# Reading a helical protein surface with an antibody

A glutamate juts from a helix of an ABM domain-containing protein from Gordonia, and in our starting model an antibody lysine pairs with it. The antibody's heavy chain lies along this helix, while its light chain reaches across to a second one.

The target sequence is: MNENEIVMIATFPNIPEENVAAFTAAVAESLDAVRTEKGNLQYDWFMDDDRSRCVVLERYRDAAAVVEHVGNVAEVLPRLAQLGGGVEIDVLGTLPADLHAALESRVRAIHGLVAGK

The starting antibody Fv is: VH: DVQLQESGPSLVKPSQTLSLTCSVTGDSITRDPRSWIRKFPGNRLEYMGYVFDPKDIFYNPSLKSRISITRDTSKNQYYLDLNSVTTEDTATYYCANGFLKYWGQGTLVTVSA VL: DIVLTQSPATLSVTPGNSVSLSCRASQSIIAFLHWYQQKSHESPRLLIKFSTKLHSGIPSRFSGSGSGTDFTLSINSVETEDFGMYFCQQSVREPYTFGGGTKLEIK

Backbone model:
Amino acid sequence: MNENEIVMIATFPNIPEENVAAFTAAVAESLDAVRTEKGNLQYDWFMDDDRSRCVVLERYRDAAAVVEHVGNVAEVLPRLAQLGGGVEIDVLGTLPADLHAALESRVRAIHGLVAGK
Amino acid sequence: DVQLQESGPSLVKPSQTLSLTCSVTGDSITRDPRSWIRKFPGNRLEYMGYVFDPKDIFYNPSLKSRISITRDTSKNQYYLDLNSVTTEDTATYYCANGFLKYWGQGTLVTVSA
Amino acid sequence: DIVLTQSPATLSVTPGNSVSLSCRASQSIIAFLHWYQQKSHESPRLLIKFSTKLHSGIPSRFSGSGSGTDFTLSINSVETEDFGMYFCQQSVREPYTFGGGTKLEIK
Repeated sequence: MNENEIVMIATFPNIPEENVAAFTAAVAESLDAVRTEKGNLQYDWFMDDDRSRCVVLERYRDAAAVVEHVGNVAEVLPRLAQLGGGVEIDVLGTLPADLHAALESRVRAIHGLVAGK
Repeated sequence: DVQLQESGPSLVKPSQTLSLTCSVTGDSITRDPRSWIRKFPGNRLEYMGYVFDPKDIFYNPSLKSRISITRDTSKNQYYLDLNSVTTEDTATYYCANGFLKYWGQGTLVTVSA
Repeated sequence: DIVLTQSPATLSVTPGNSVSLSCRASQSIIAFLHWYQQKSHESPRLLIKFSTKLHSGIPSRFSGSGSGTDFTLSINSVETEDFGMYFCQQSVREPYTFGGGTKLEIK
């Protein structure tokens, strides 16, 4: 992981059974919305066996790529959160102070890079 | 085609409640937050607040407890109530979706004795 | 509240020339800055979202730039239909706020 890269782990902790179809449709919207993001290096969606919980692994070249992504998913993310029991974000890497402040209500934890291969 | 249309009185007396309706076609009002914005004489715009679901509501602190935004999903309509109006509340009122992509045509409300 | 200051208040231009409109924020809004056009007796129309993203259906002569506190809306080769008011709006922090506007008028 390069020093400027930022990883985000987004969790939708509770997807009621009646919401699964709508949530899955909104995931497809998200994938379409990010299609042109050159700085989005990884954007993978994972569900548990019961389809009651979703985790997203997101890797960005830098903070500017994160800002671009936030803009592209601004319309679909609230609906995903509503359908999925909220959203909680863990960040690996360093967020600029102004971006951290803008995302503060959704960010659960930030961990800085200390070693890598 | 998404359309939003404001309706309500064009004249309200001071101390009364201003009540407006936004009627929406071509989109569900439950899809995203639903906003009210007003434009004062002199071109100053003010974001008034939104409703998204029964528990996700925002009101501009400048309006304090005078504002209420509610919705009726069966009619695909949402509403603005502004209590205790004064002449300073004279403005054009717009409804819009929460991302301000779709706007109504606006309705001028004059507050005058 | 975050104050957005637009300048100039009025900008006179001959059609065919290019112009730039300024919006400055009282604190960093990153890139959460949006531009609207409003013609006489019409509702606002979204032009640019998130500082640089051209909204669907908006002509490519419109563009946006900037981040942090200083933002610019540019119009290349102004056309007669472009005259009217232009507003910036921030969405980084509630309450969302608008600039005071720039009037674009024929020279």

Residues are numbered sequentially along each chain, with antibody positions marked heavy or light. Every structure and effect reported here comes from computational prediction, not measurement. Each variant is built from, and compared with, the best design so far, called the reference.

## The helix around Glu75

Light Lys53 hydrogen-bonds to the target's Asn72. What verdict does light Lys53Gly earn? Unfavourable: predicted binding goes down. The complex can no longer be placed reliably. Glycine has no side chain to reach Asn72 and also loosens the backbone, and either could matter.

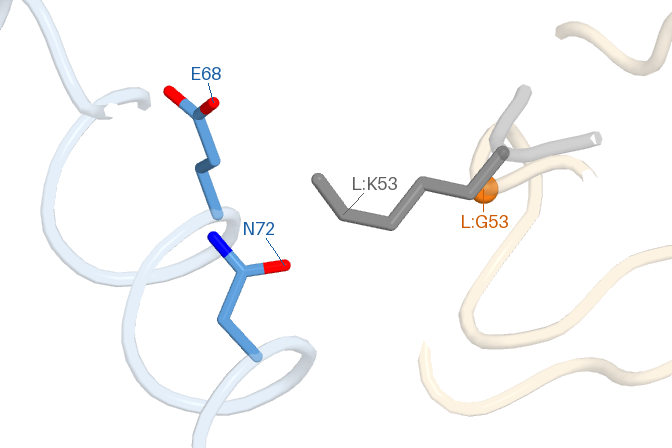
Light Lys53Gly near Glu68 and Asn72, with the old side chain gray, the new residue orange and the target's residues blue. Only one of the repeated predictions is pictured each time, with dashes for its possible hydrogen bonds; only those that persist from model to model count as bonds in the text.

Heavy Phe52 rests against the target's Pro78 and Gln82. Should we expect heavy Phe52Val to leave binding intact, or change it? The prediction is a change for the worse, with no trustworthy docking. An aromatic face suits a proline ring, and valine is probably too short to replace it.

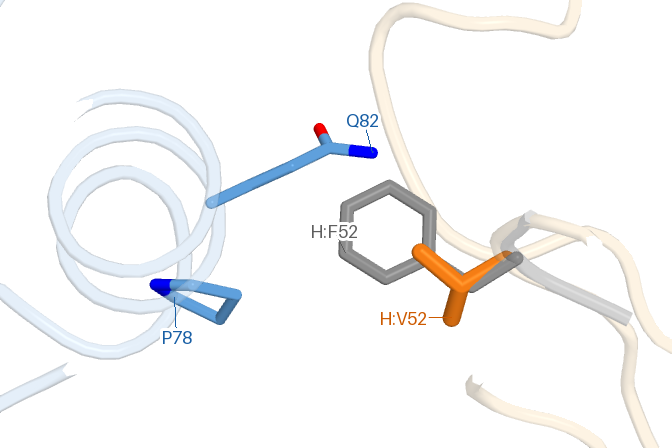
Heavy Phe52Val overlaid on the reference pose, beside the target's Pro78 and Gln82.

Heavy Lys101 forms the salt bridge with the target's Glu75. Is heavy Lys101Leu a gain, a loss or neutral? A predicted loss. The binding arrangement becomes uncertain, plausibly because leucine offers a greasy surface where the glutamate had a positive partner.

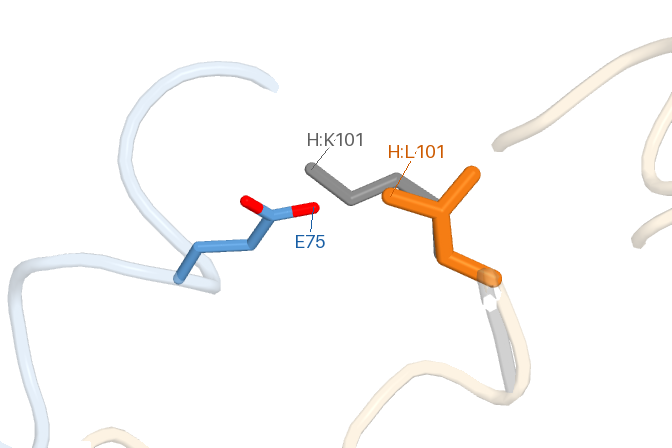
Heavy Lys101Leu overlaid on the reference pose, beside the target's Glu75.

Light Phe50 lies over the target's Gly71 and Ala74. Does light Phe50Met weaken or strengthen the association? It strengthens it greatly in the model, and this variant becomes the reference. Methionine touches only Gly71, so added contact is not the explanation. Glycine leaves the helix backbone exposed, and a slim, flexible side chain may settle there more easily than a rigid ring.

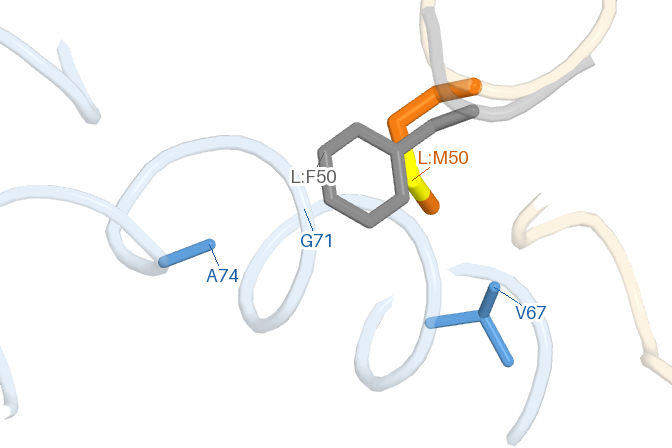
Light Phe50Met with the target's Val67, Gly71 and Ala74.

## The patch around Asp98 and a heavy chain position away from it

Light Ile30 nestles against the target's Val67, Asp98 and Leu99, while light Arg93 only grazes Ala101 and Glu104. Is light Ile30Leu + Arg93Tyr enhancing, neutral or detrimental? Enhancing for predicted affinity, so both changes carry forward.

Leucine keeps the same partners. Tyrosine covers the target's Ala101 and Ala102 and hydrogen-bonds to the Ala102 backbone, and light Phe32 now reaches Val67. A flat ring seems well suited to small alanines, though this variant cannot divide the credit.

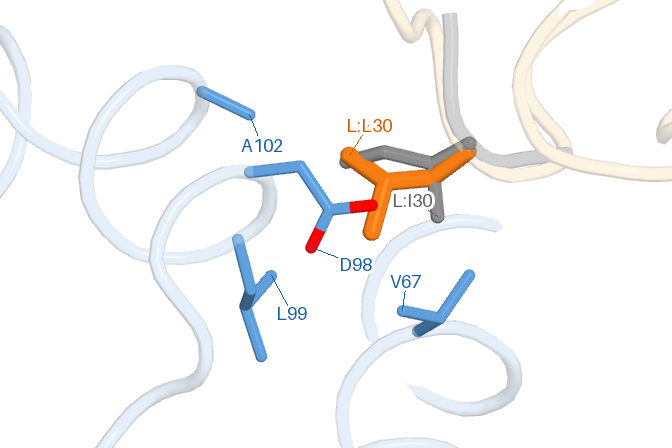
Light Ile30Leu with the target's Val67, Asp98, Leu99 and Ala102.

Heavy Arg34 makes no lasting contact with the target. What is the verdict on heavy Arg34Trp? Favourable: computed binding goes up, and the tryptophan joins the reference. It has no stable hold on the target either. Elsewhere, the light Val92 backbone gains a hydrogen bond to the target's Arg106, and heavy Phe99 loses touch with Ala74. The effect may be indirect, through loop shape, but the contacts do not settle it.

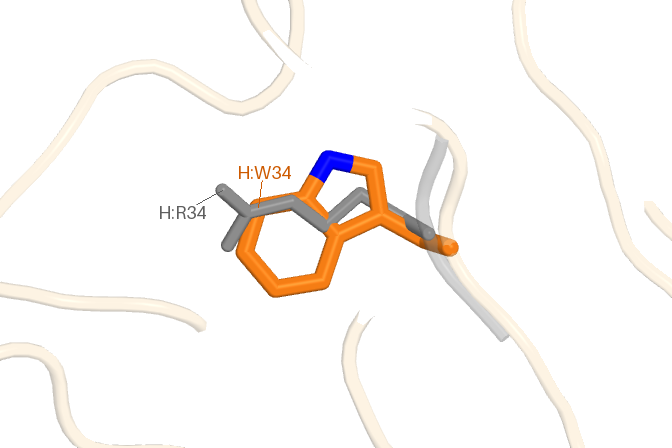
Heavy Arg34Trp, with no target residue close enough to be drawn.

Light Ser28 touches and hydrogen-bonds to the target's Asp98, and light Val92 sits against Ala102 while its backbone bonds to Arg106. Would light Ser28Leu + Val92Ile leave binding intact? No, it is predicted to become far worse, and no dependable pose emerges. Leucine cannot offer serine's hydroxyl to the aspartate, and isoleucine may crowd Ala102. Either change could be responsible.

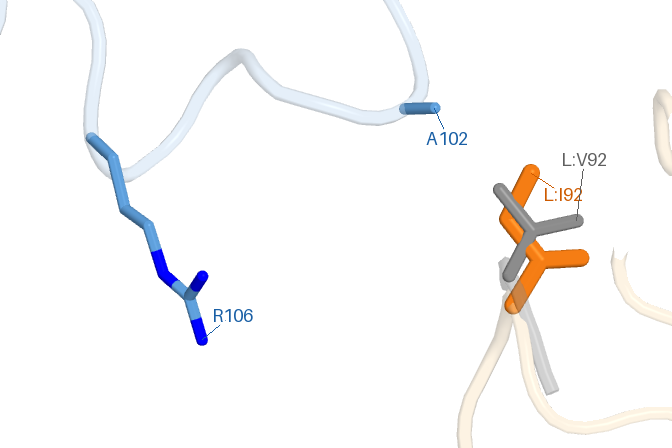
Light Val92Ile with the target's Ala102 and Arg106.

Light Leu30 occupies the spot between the target's Val67, Asp98 and Leu99. Does light Leu30Tyr count as gain, loss or neutral? A large predicted loss. The antibody finds no convincing position, which suggests that a long ring with a polar tip fits this spot poorly.

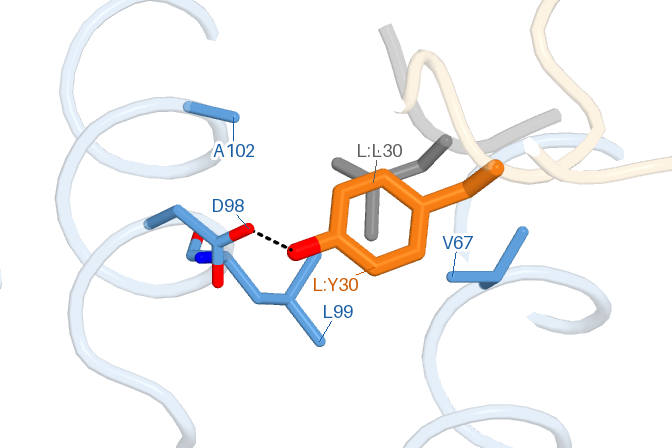
Light Leu30Tyr among the target's Val67, Asp98, Leu99 and Ala102.

Light Tyr93 covers the target's Ala101 and Ala102 and bonds to the latter's backbone. Does restoring the original residue, with light Tyr93Arg, weaken or strengthen the association? It weakens it in the model. Arginine merely brushes Ala101, and the hydrogen bond is gone. This reversal shows that tyrosine contributes in its own right, probably through both packing and bonding.

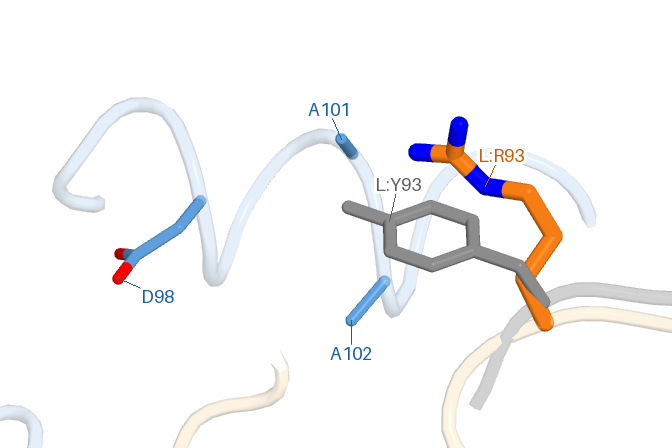
Light Tyr93Arg with the target's Asp98, Ala101 and Ala102.

Back at light Leu30, against the target's Val67, Asp98 and Leu99, how should we classify light Leu30Phe? Strongly detrimental to predicted affinity.

The ring keeps those partners and adds Ala102, and heavy Phe99 regains Ala74. However, light Ser28 loses both its contact and its hydrogen bond with Asp98, and light Val92 comes away from Ala102. The extra bulk appears to push its neighbours off the target.

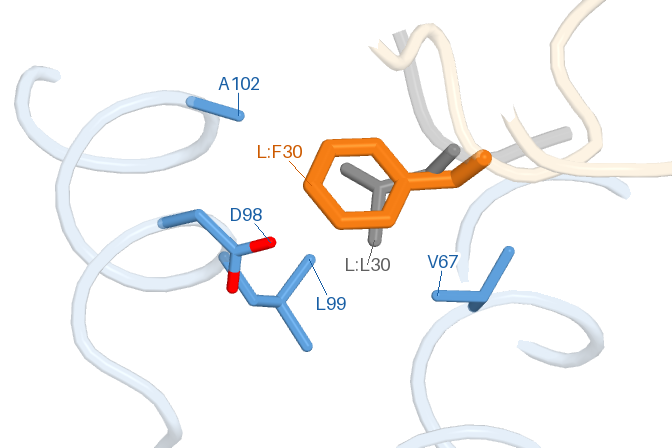
Light Leu30Phe among the target's Val67, Asp98, Leu99 and Ala102.

## The stretch from Val67 to Gln82

Heavy Arg31 paired with the target's Glu29 in the starting model, but in the reference it simply sits near the like-charged Arg79. What verdict fits heavy Arg31Lys? Neutral: predicted binding is about flat, and the reference keeps arginine. Lysine hardly reaches Arg79 and carries the same charge, so little seems to be gained or lost.

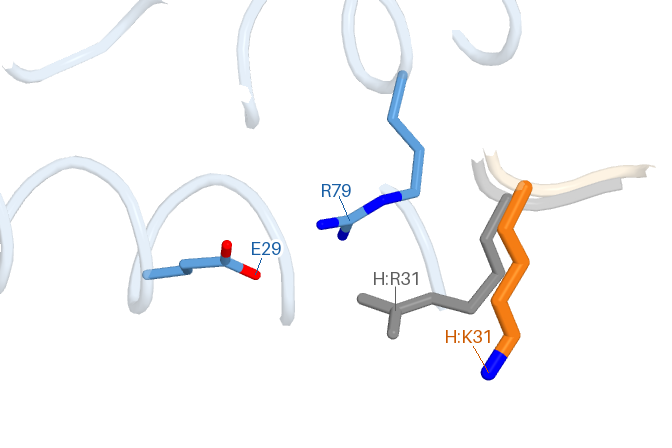
Heavy Arg31Lys with the target's Glu29 and Arg79.

With heavy Arg31 still near the target's Arg79, and light Tyr93 on Ala101 and Ala102, should we expect heavy Arg31Tyr + light Tyr93Ile to alter binding? Yes, for the worse, according to the prediction.

The new heavy tyrosine lies against the target's Arg79, Gln82 and Leu83, but heavy Asp53 loses its hydrogen bond to Gln82. Light Ile93 makes no persistent contact. Losing light Tyr93 has already proved costly and may explain the result, so heavy Tyr31 cannot be judged separately.

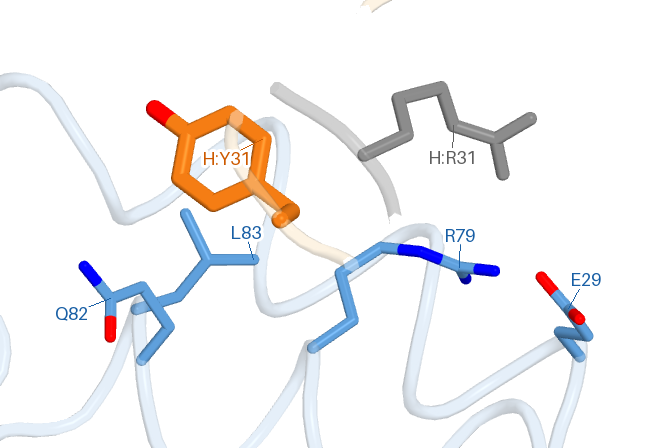
Heavy Arg31Tyr with the target's Glu29, Arg79, Gln82 and Leu83.

Heavy Phe99 now leans on the target's Glu75 and Pro78. Is heavy Phe99Leu a gain, a loss or neutral? A large loss in computed binding, leaving the docking unresolved. Leucine is hydrophobic too, so the ring's breadth and flatness are probably what this surface needs.

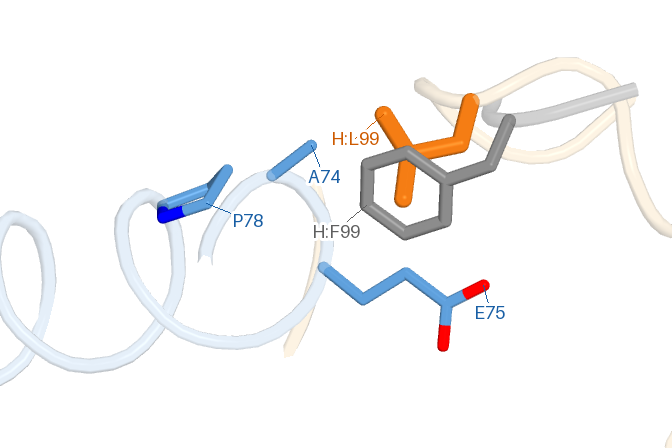
Heavy Phe99Leu with the target's Ala74, Glu75 and Pro78.

Light Phe32 contacts the target's Val67 and Val70, further along the helix where heavy Phe99 meets Glu75 and Pro78. Does heavy Phe99Leu + light Phe32Leu weaken or strengthen the association? It weakens it sharply in the prediction, again without a credible pose. The heavy change does this alone, so we learn only that light Leu32 does not rescue it.

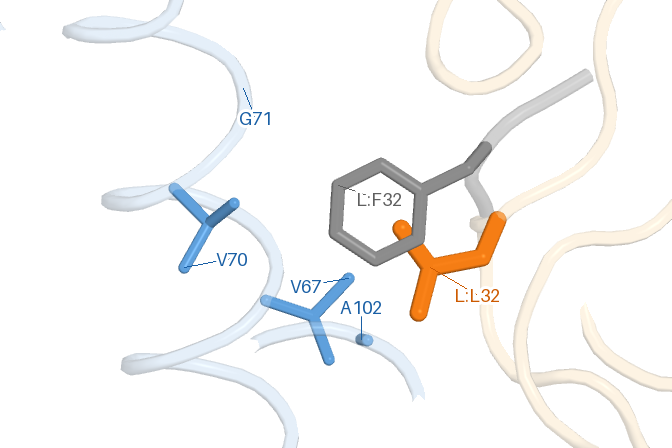
Light Phe32Leu with the target's Val67, Val70, Gly71 and Ala102.

## Around Val67 and Pro78

Light Leu30 remains against the target's Val67, Asp98 and Leu99. Is light Leu30Arg enhancing, neutral or detrimental? Highly detrimental to modelled affinity, and the complex has no well-defined arrangement. Asp98 might offer a charge partner, but putting a long, charged side chain beside valine and leucine probably costs more than it returns.

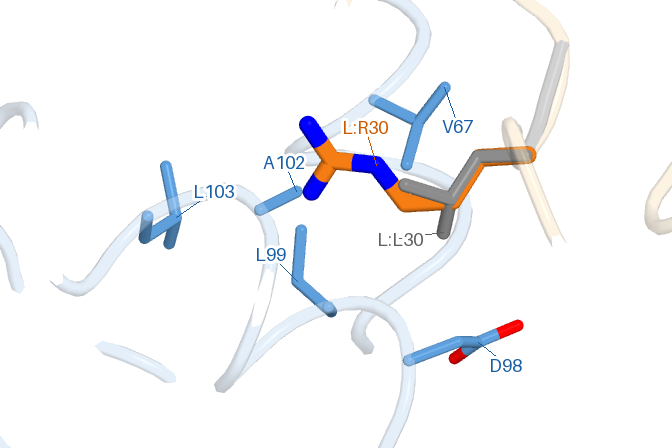
Light Leu30Arg overlaid on the reference pose, among the target's Val67, Asp98, Leu99, Ala102 and Leu103.

Heavy Phe52 spans the target's Pro78, Arg79 and Gln82, and heavy Phe99 meets Glu75 and Pro78. What verdict goes to heavy Phe52Ile + Phe99His? Very unfavourable: predicted binding drops steeply, and the antibody's placement is unclear. Isoleucine lacks a ring, and histidine's is smaller and more polar. Both plausibly loosen the grip on Pro78, though their effects cannot be separated.

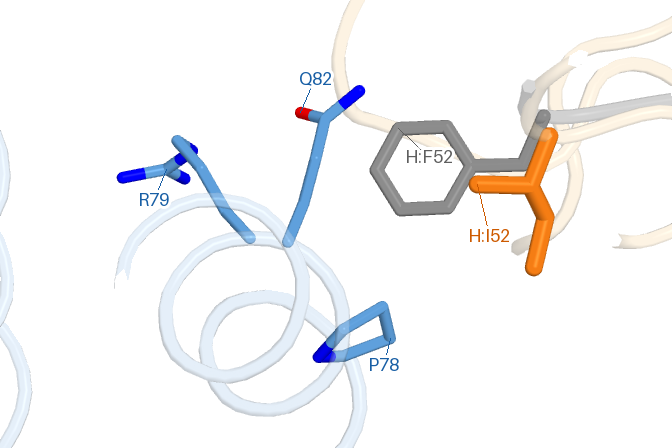
Heavy Phe52Ile overlaid on the reference pose, beside the target's Pro78, Arg79 and Gln82.

Light Ala31 just skims the target's Val67, and light Met50 lies on Gly71. Would light Ala31Phe + Met50Leu leave binding intact? No, the prediction is much worse, with no settled pose. Phenylalanine may not fit where alanine did, and branched leucine may sit against the helix less easily than methionine. Neither is tested alone.

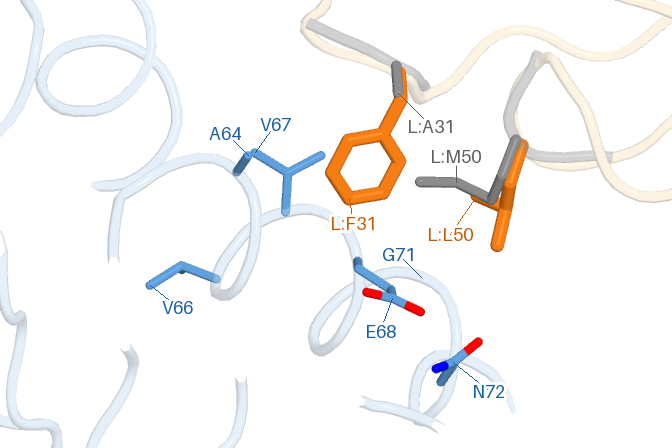
Light Ala31Phe + Met50Leu overlaid on the reference pose, with the target's Ala64, Val66, Val67, Glu68, Gly71 and Asn72.

What about light Leu30Ser, at the position touching the target's Val67, Asp98 and Leu99: gain, loss or neutral? A large predicted loss.

Serine touches Asp98 and makes a backbone hydrogen bond to it, but gives up Val67 and Leu99. The pose shifts, bringing light Phe32 onto Ala102, while light Tyr93 loses its hold on Ala102 and light Val92 its bond to Arg106. Leucine's nonpolar bulk probably helps keep these loops in register.

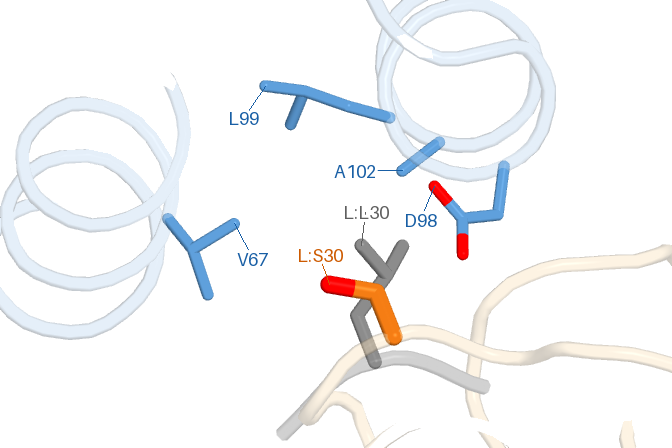
Light Leu30Ser among the target's Val67, Asp98, Leu99 and Ala102.

## The assembled interface

The best design carries heavy Arg34Trp and light Ile30Leu + Phe50Met + Arg93Tyr. It is predicted to bind far better than the starting antibody, with a confidently modelled interface.

Its sequence is: VH: DVQLQESGPSLVKPSQTLSLTCSVTGDSITRDPWSWIRKFPGNRLEYMGYVFDPKDIFYNPSLKSRISITRDTSKNQYYLDLNSVTTEDTATYYCANGFLKYWGQGTLVTVSA VL: DIVLTQSPATLSVTPGNSVSLSCRASQSILAFLHWYQQKSHESPRLLIKMSTKLHSGIPSRFSGSGSGTDFTLSINSVETEDFGMYFCQQSVYEPYTFGGGTKLEIK

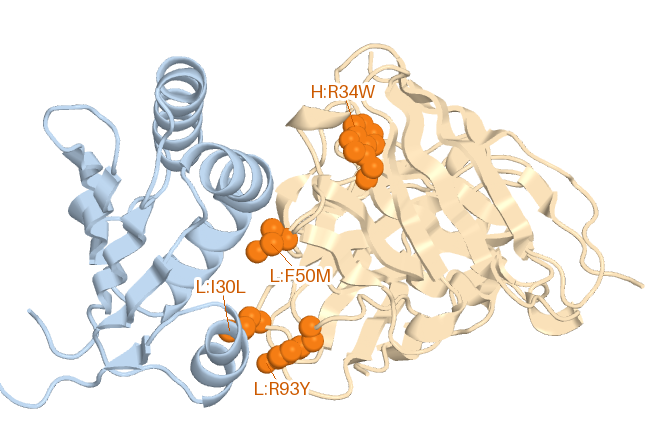
The whole final complex, with the target pale blue, the antibody pale orange and the side chains that differ from the start as orange spheres.

## What this target wants

Along the first helix, the predictions favor phenylalanines at heavy 52 and 99, flanking the target's Pro78, and flexible methionine at light 50, over Gly71. They also favor keeping heavy Lys101 for Glu75 and light Lys53 for Asn72. In the final model, light Lys49 also pairs with Glu75, heavy Asp53 bonds to Gln82 and light Phe32 covers Val67 and Val70, though none is tested alone.

Between the target's Val67 and Leu99, the predictions favor a medium-sized aliphatic side chain such as leucine at light 30. Light 93 does best with tyrosine, against Ala101 and Ala102. Light Ser28 and Val92, which meet Asp98, Ala102 and Arg106, look worth keeping. Away from direct contact, tryptophan is preferred to arginine at heavy 34, while heavy 31 accepts arginine or lysine.

The predictions argue against shrinking the rings beside Pro78, removing the lysines at heavy 101 and light 53, or giving light 30 an aromatic, charged or small polar side chain. An added contact is a poor bargain here when it costs the neighbouring residues theirs.